The site on this DUF1259 domain-containing protein from Bacillaceae poses a mixed chemical problem. It combines a β-strand with available backbone hydrogen bonds, a partly hydrophobic helix face and flanking arginines, all to be matched by a 91-residue minibinder. Every structure and binding outcome here is computed, and none has been measured.

Target: MSTCQKLADMIGGVVVQATPVCVIMRLRDIDATILGRRTRSPLALPFMLSFEDNGLNLGESVVRQKEINPLMSALRKRGITVTAVHNHWLFDKPRLMYMHWENVTLDPVEFTRVSFEAAKEASLF

Starting binder: MDPFELAVNPMLKFDDKIDYWIVQQREINGRPYIYLEIAIDGEVYDTLIAADDPDFREKVYRFFARVFDEHGITDFSEADYFDDYFDDFFQ

Computed backbone of the complex, before any changes:
Amino acid sequence: MSTCQKLADMIGGVVVQATPVCVIMRLRDIDATILGRRTRSPLALPFMLSFEDNGLNLGESVVRQKEINPLMSALRKRGITVTAVHNHWLFDKPRLMYMHWENVTLDPVEFTRVSFEAAKEASLF
Amino acid sequence: MDPFELAVNPMLKFDDKIDYWIVQQREINGRPYIYLEIAIDGEVYDTLIAADDPDFREKVYRFFARVFDEHGITDFSEADYFDDYFDDFFQ
């Protein structure tokens, strides 16, 4: 089992890409439509982390409005920098927002652990 | 309350009246900035405010106050934005 697959297992997710950059993802179970159509797309419903060999760790998640402040607070108290919150789609139901975070000081196991703990604290899962 | 949260909270409060919004932390020559963009009724407004500006909270308030007033959102008041209740509500 690859190191990337082990990280994906920690969040109950899948490996999206192992090389050149490890990318793991778990789809959130939100019953969502975009332009009136049901979606299960990784573009719409991801909780996603990526890990560069140079130590850059990135995270992104779809979030509901009520989850934004809890997730932001949970990430920040664990030393993670939240960098952006925004929409992706104009005609979604329910309203979907996207939060991004970054880190260069944690190893991939710890970054995965603290990101997923923050997500659980904010009730994303 | 930190500058990023101060920029996000008015967007959240009035999210049902906003087409889309963006809040981003940026760094320009080592100085931190918060970028804000809001689209209402097909109109787009943006601003970039230094996160360490001593007047940061006032500048964010004035940005939202102008945008919301232009679009008929009249229940965003200076007292509410600068009240500890607002800070506590989103913590």
């Amino acid at each position: 089992m690859s190191t990337c697959q082990k990280l994906a297992d920690m969040i109950g997710g899948v490996v999206v890409q192992a090389t050149p950059v490890c990318v793991i993802m778990r789809l959130r179970d939100i019953d969502a439509t975009i332009l009136g159509r049901r979606t299960r797309s990784p573009l719409a419903l991801p909780f996603m982390l990526s890990f560069e060999d140079n130590g850059l760790n990135l995270g992104e998640s779809v979030v509901r409005q009520k989850e934004i402040n809890p997730l932001m607070s949970a990430l920040r108290k664990r030393g993670i920098t939240v960098t952006a919150v925004h929409n992706h789609w104009l005609f979604d139901k329910p309203r979907l927002m996207y939060m991004h975070w970054e880190n260069v000081t944690l190893d991939p196991v710890e970054f995965t652990r603290v990101s997923f703990e923050a997500a659980k604290e904010a009730s994303l899962f | 309350m930190d500058p990023f949260e101060l920029a996000v909270n008015p967007m959240l409060k009035f999210d049902d009246k906003i087409d889309y919004w963006i809040v981003q932390q940026r760094e320009i020559n080592g100085r931190p900035y918060i970028y804000l963009e809001i689209a209402i009724d097909g109109e787009v407004y943006d601003t970039l405010i230094a996160a360490d500006d001593p007047d940061f909270r006032e500048k964010v308030y004035r940005f939202f106050a102008r945008v919301f007033d232009e679009h008929g959102i009249t229940d965003f008041s200076e007292a509410d934005y600068f009240d500890d209740y607002f800070d506590d509500f989103f913590q």

Initially, binder W21, V23 and Q25 pair with the target backbone at N87, V85 and T83, while the binder's first helix lies against target Q65, I68, N69 and M72. All replacements are in the binder, and each mutant is built on and compared with the current lead, at first the starting design.

## Mutant 1

In N9R+D15E+Q25M, N9 originally hydrogen-bonds to target N69, D15 to target Q65 and R95 (also a salt bridge), and Q25 to the target T83 backbone. The combination is predicted to be damaging. No reliable binding mode emerges; longer side chains may misplace the polar contacts.

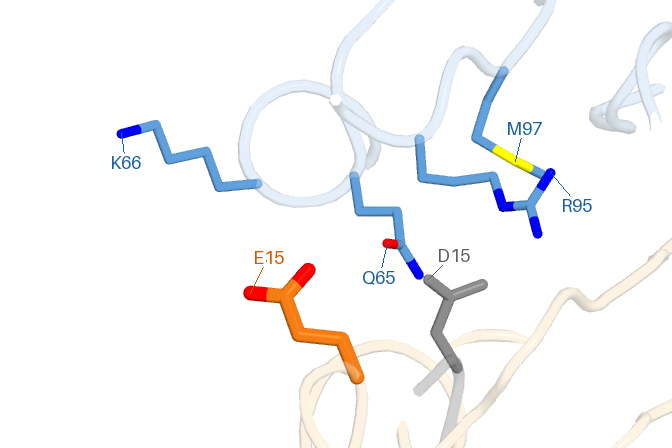
D15E near target Q65 and R95, with the old side chain gray, the new one orange and target residues blue, as in all close-ups. In every panel, a dashed line is a polar contact in that particular model; only those that persist from model to model count as bonds in the text.

## Mutant 2

L12A+D15R changes the leucine resting on target Q65 and I68 and the aspartate paired with target R95. The prediction is that this is damaging. The complex cannot be placed with confidence, plausibly because alanine covers less surface and arginine faces a like charge.

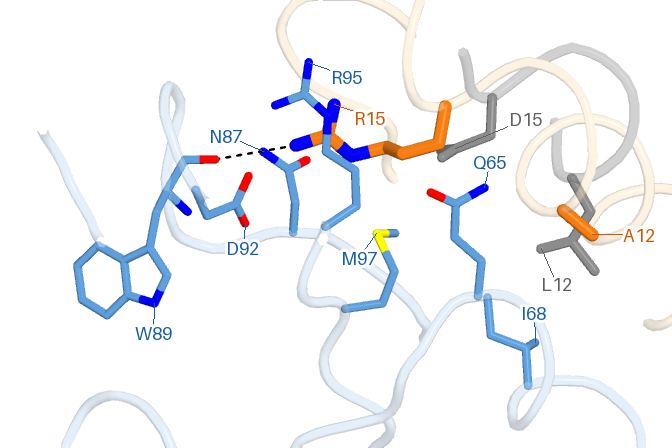
L12A and D15R with target Q65, I68 and R95.

## Mutant 3

E5Y+I18V alters E5, which lies against target M72, and I18, whose backbone hydrogen-bonds to target R95. The pair is predicted to be damaging. With no dependable pose, the cause is unclear, though tyrosine may fit poorly here.

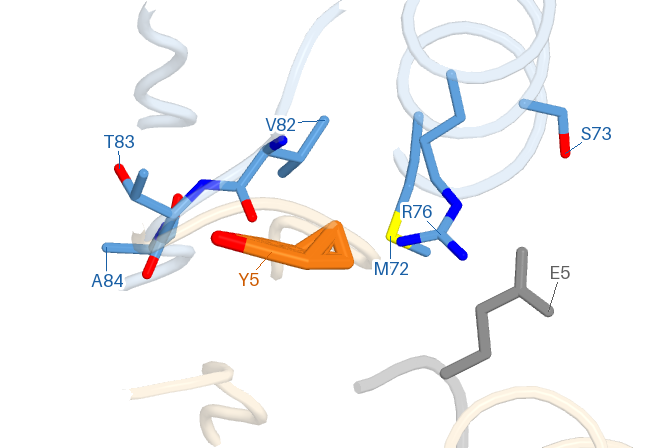
E5Y, laid onto the earlier pose, near target M72 and R76.

## Mutant 4

L12A+W21F shrinks two neighbors of target I68; W21 also touches target V85 and M97 and pairs with target N87. A damaging effect is predicted. Docking becomes uncertain, perhaps because the shared hydrophobic patch is underfilled.

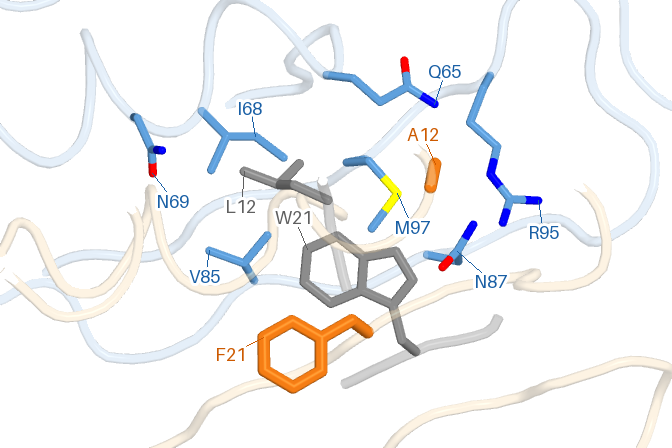
L12A and W21F, laid onto the earlier pose, with target I68, V85 and M97.

## Mutant 5

E5D+Y20Q replaces the glutamate against target M72 and the tyrosine against target N87 and L90. It is predicted to be strongly advantageous and becomes the current lead. D5 forms a salt bridge with target R76, while Q20 keeps the tyrosine's neighbors and hydrogen-bonds to the target W89 backbone. Binder D2 loses packing on target R76, and D15 its backbone bond to target R95. Either new polar contact could explain the gain.

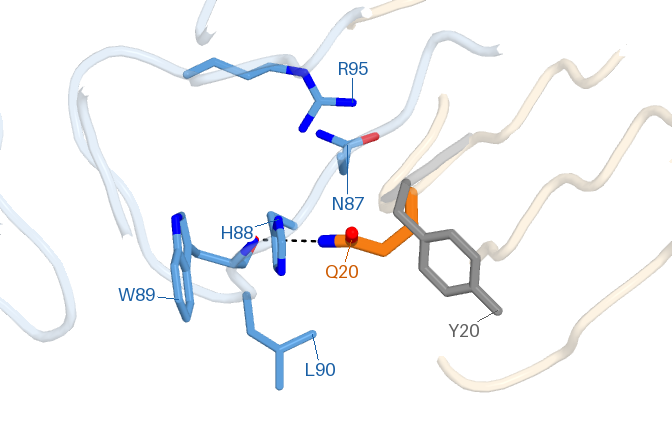
Y20Q beside target N87, W89 and L90.

## Mutant 6

Q24E+D88K involves Q24, which leans on target A84, and D88, which has no lasting target contact. These replacements are predicted to be tolerated, with essentially no change, and are not retained. E24 only grazes target T83 and A84, and K88 makes no stable contact, suggesting that both positions are peripheral.

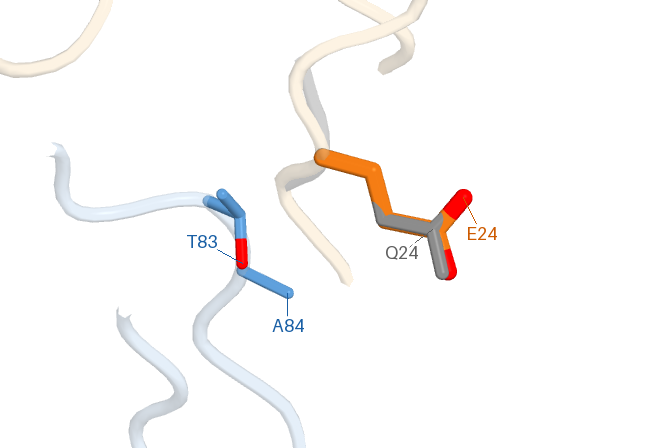
Q24E near target T83 and A84.

## Mutant 7

In L12A+F89Y, L12 starts against target Q65 and I68, and F89 against target N69. The result is predicted to be severely damaging. A12 offers only a backbone bond to target Q65, Y89 moves to target S73, and D15 loses its bond to target Q65. Added contacts, D2 with target R76 and D19 with target N87, apparently cannot offset the lost leucine packing, although tyrosine may also contribute.

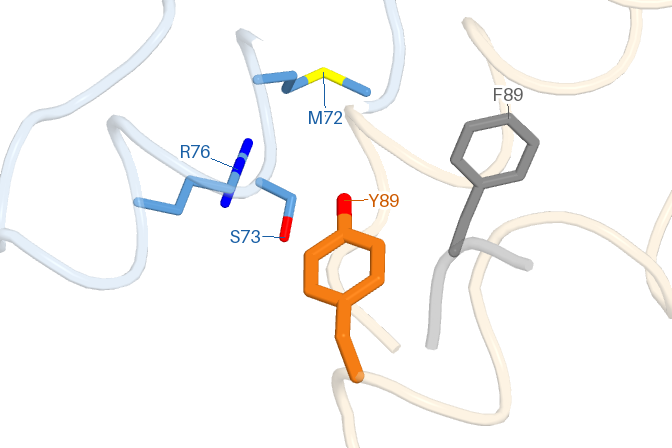
F89Y, with the old binder laid onto the new pose, near target M72, S73 and R76.

## Mutant 8

D2P+D5E+Q24M changes both aspartates paired with target R76 and the glutamine on target A84. It is predicted to be highly damaging. No convincing complex forms; proline removes one charge, and glutamate may hold the other out of position.

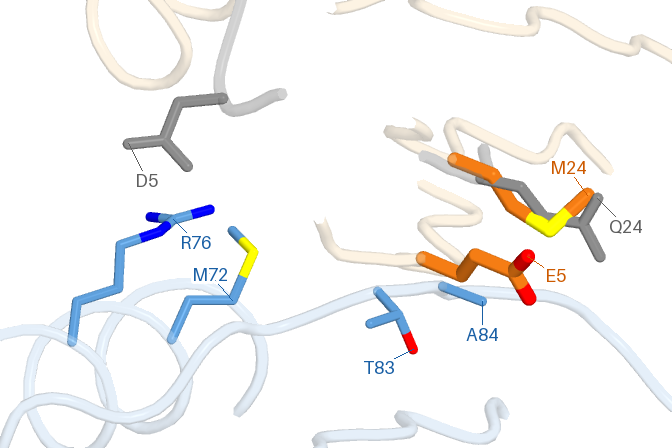
D5E and Q24M, laid onto the earlier pose, with target R76 and A84.

## Mutant 9

D5N+D15N+I22L neutralizes the partners of target R76 and R95 and swaps the isoleucine on target H86. This set is predicted to be damaging. Both asparagines hydrogen-bond to their arginines, L22 still touches target H86, and L12 and D19 gain backbone bonds. Charge therefore seems to matter beyond hydrogen bonding alone.

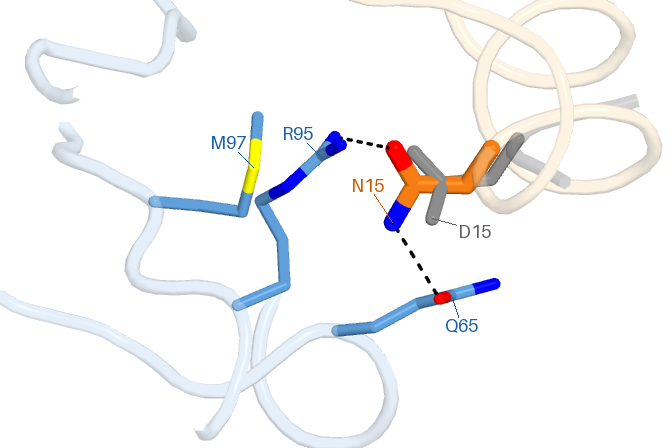
D15N with target Q65 and R95.

## Mutant 10

D2E+F4V+W21L lengthens a partner of target R76 and replaces two aromatics: F4, on target M72 and V82 through V85, and W21, on target I68, V85 and M97. The predicted effect is severely damaging. The pose is unresolved, probably because smaller aliphatic groups cannot fill the space of the rings.

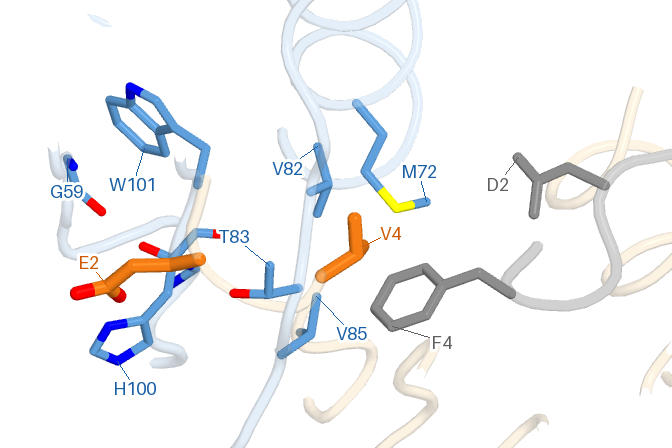
D2E and F4V, laid onto the earlier pose, near target M72, V82 and V85.

## Mutant 11

D5L+V23I affects the salt bridge to target R76 and the backbone pairing with target V85. Together they are predicted to be very damaging. L5 settles on target M72 and I23 stays paired, but L12 leaves target I68 and W21 loses its backbone pairing with target N87. Lost charge or added bulk may shift the interface.

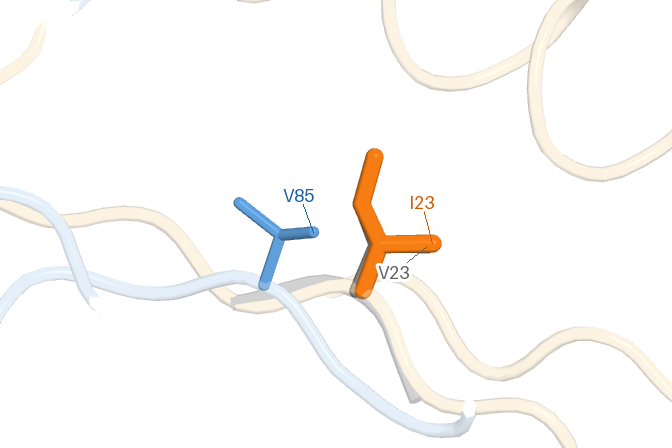
V23I beside target V85.

## Mutant 12

L12V+Q20N+F89L trims L12 (on target Q65 and I68), Q20 (on target N87, W89 and L90) and F89 (on target N69). Trimming all three is predicted to be damaging. V12 keeps both neighbors, but N20 reaches only target N87 and L89 disengages, so reduced reach is a plausible cause.

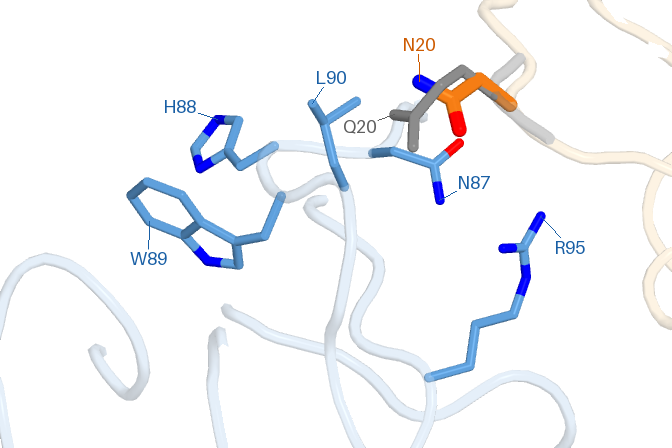
Q20N near target N87, W89 and L90.

## Mutant 13

D5R+N9K+Q24F replaces the partners of target R76, N69 and A84, respectively. The mutant is predicted to be strongly damaging. R5 contacts target M72 and S73 but sits close to the positive target R76, K9 finds no steady partner, and F24 stays on target A84. Repulsion and lost hydrogen bonds, including that of D19 to target R95, probably combine.

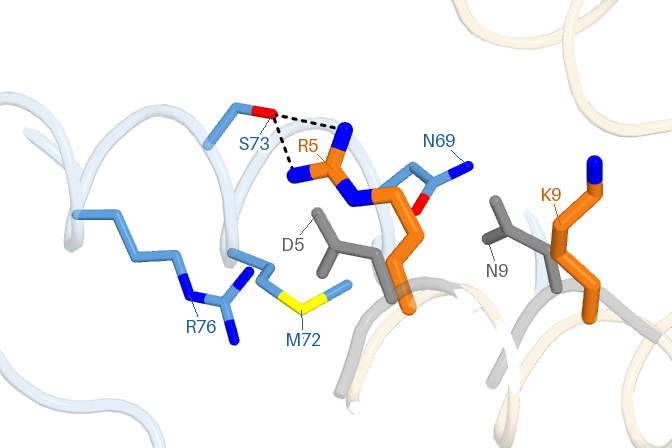
D5R and N9K with target N69, S73 and R76.

## Mutant 14

Before D2N+V8S+I22W, D2 pairs with target R76, V8 touches target M72, and I22 touches target H86. A large damaging effect is predicted. No trustworthy pose results; lost charge, a polar group in a hydrophobic patch and crowding are all candidates.

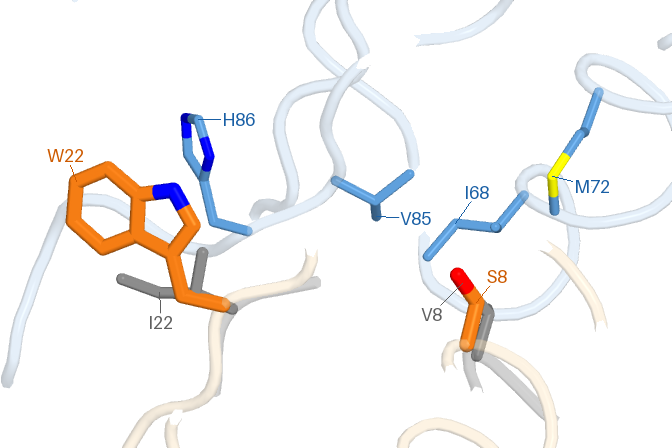
V8S and I22W near target M72 and H86.

## Mutant 15

F4N+W21V+I22Y changes the two aromatics flanking target V85 and the isoleucine on target H86. This is predicted to be highly damaging. The binding mode is undefined, consistent with mutant 10, which also lacks both rings.

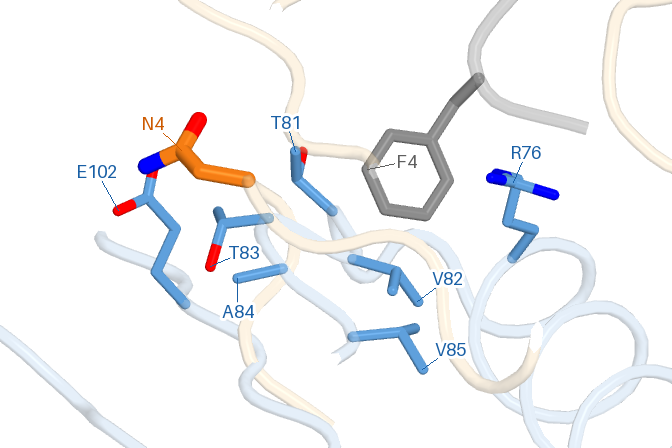
F4N, laid onto the earlier pose, near target V82, T83 and V85.

## Mutant 16

D15E+I18H alters two partners of target R95, with D15 also bonded to target Q65. The pair is predicted to be severely damaging. E15 merely rests on target Q65 and H18 detaches, so neither holds the arginine. The right charge seems insufficient without the right geometry.

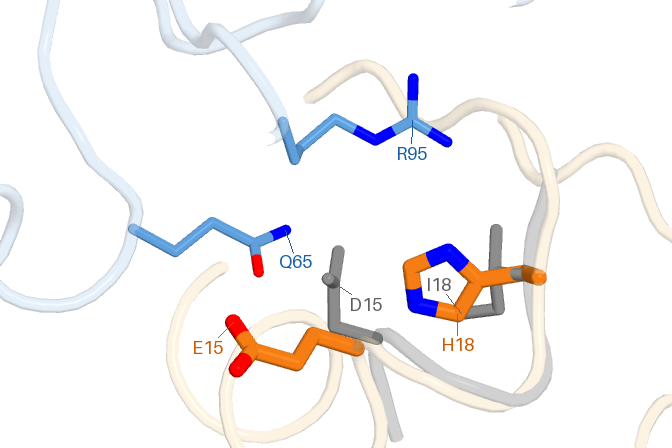
D15E and I18H with target Q65 and R95.

## Mutant 17

P10V+I34V+F89Y changes P10 and I34, neither in steady target contact, and F89, which touches target N69. It is predicted to be strongly advantageous and becomes the current lead. None of the new residues holds a target contact. V8 gains target V85 and the D19 backbone bonds to target N87, while Q20 leaves target L90 and W21 leaves target I68. These shifts do not clearly explain the gain; removing a helical proline or repacking the binder may help indirectly. F89Y also occurs in mutant 7, making L12A the likelier liability there.

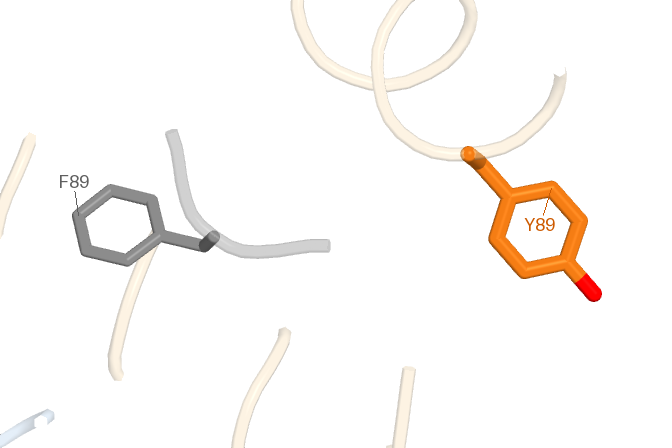
F89Y, with the old binder laid onto the new pose and no target residue close enough to draw.

## Features of the interface

The best design overall is mutant 17, which carries E5D+P10V+Y20Q+I34V+F89Y and is predicted to bind far better than the start.

Final binder: MDPFDLAVNVMLKFDDKIDQWIVQQREINGRPYVYLEIAIDGEVYDTLIAADDPDFREKVYRFFARVFDEHGITDFSEADYFDDYFDDYFQ

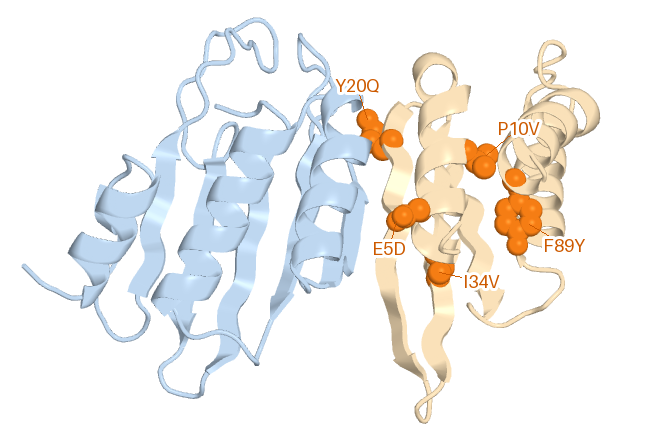
The whole final complex, with the target pale blue, the binder pale orange and side chains that differ from the start as orange spheres.

Since replacements always come in groups, individual preferences remain inferences. The predictions favor a binder strand, W21 to Q25, paired with target T83 to N87, and a hydrophobic center: aromatic F4 and W21 flanking target V85, V8 on target M72, L12 on target I68 and I22 on target H86. At the rim they favor short acids, D2 and D5 for target R76 and D15 for target R95, supported by the backbone of I18 and D19. Amides appear to suit binder position 9, facing target N69, and position 20, beside target N87.

The predictions argue against shrinking the hydrophobic anchors, placing large aromatics at binder position 22, and lengthening, neutralizing or reversing the acids that face the target's arginines.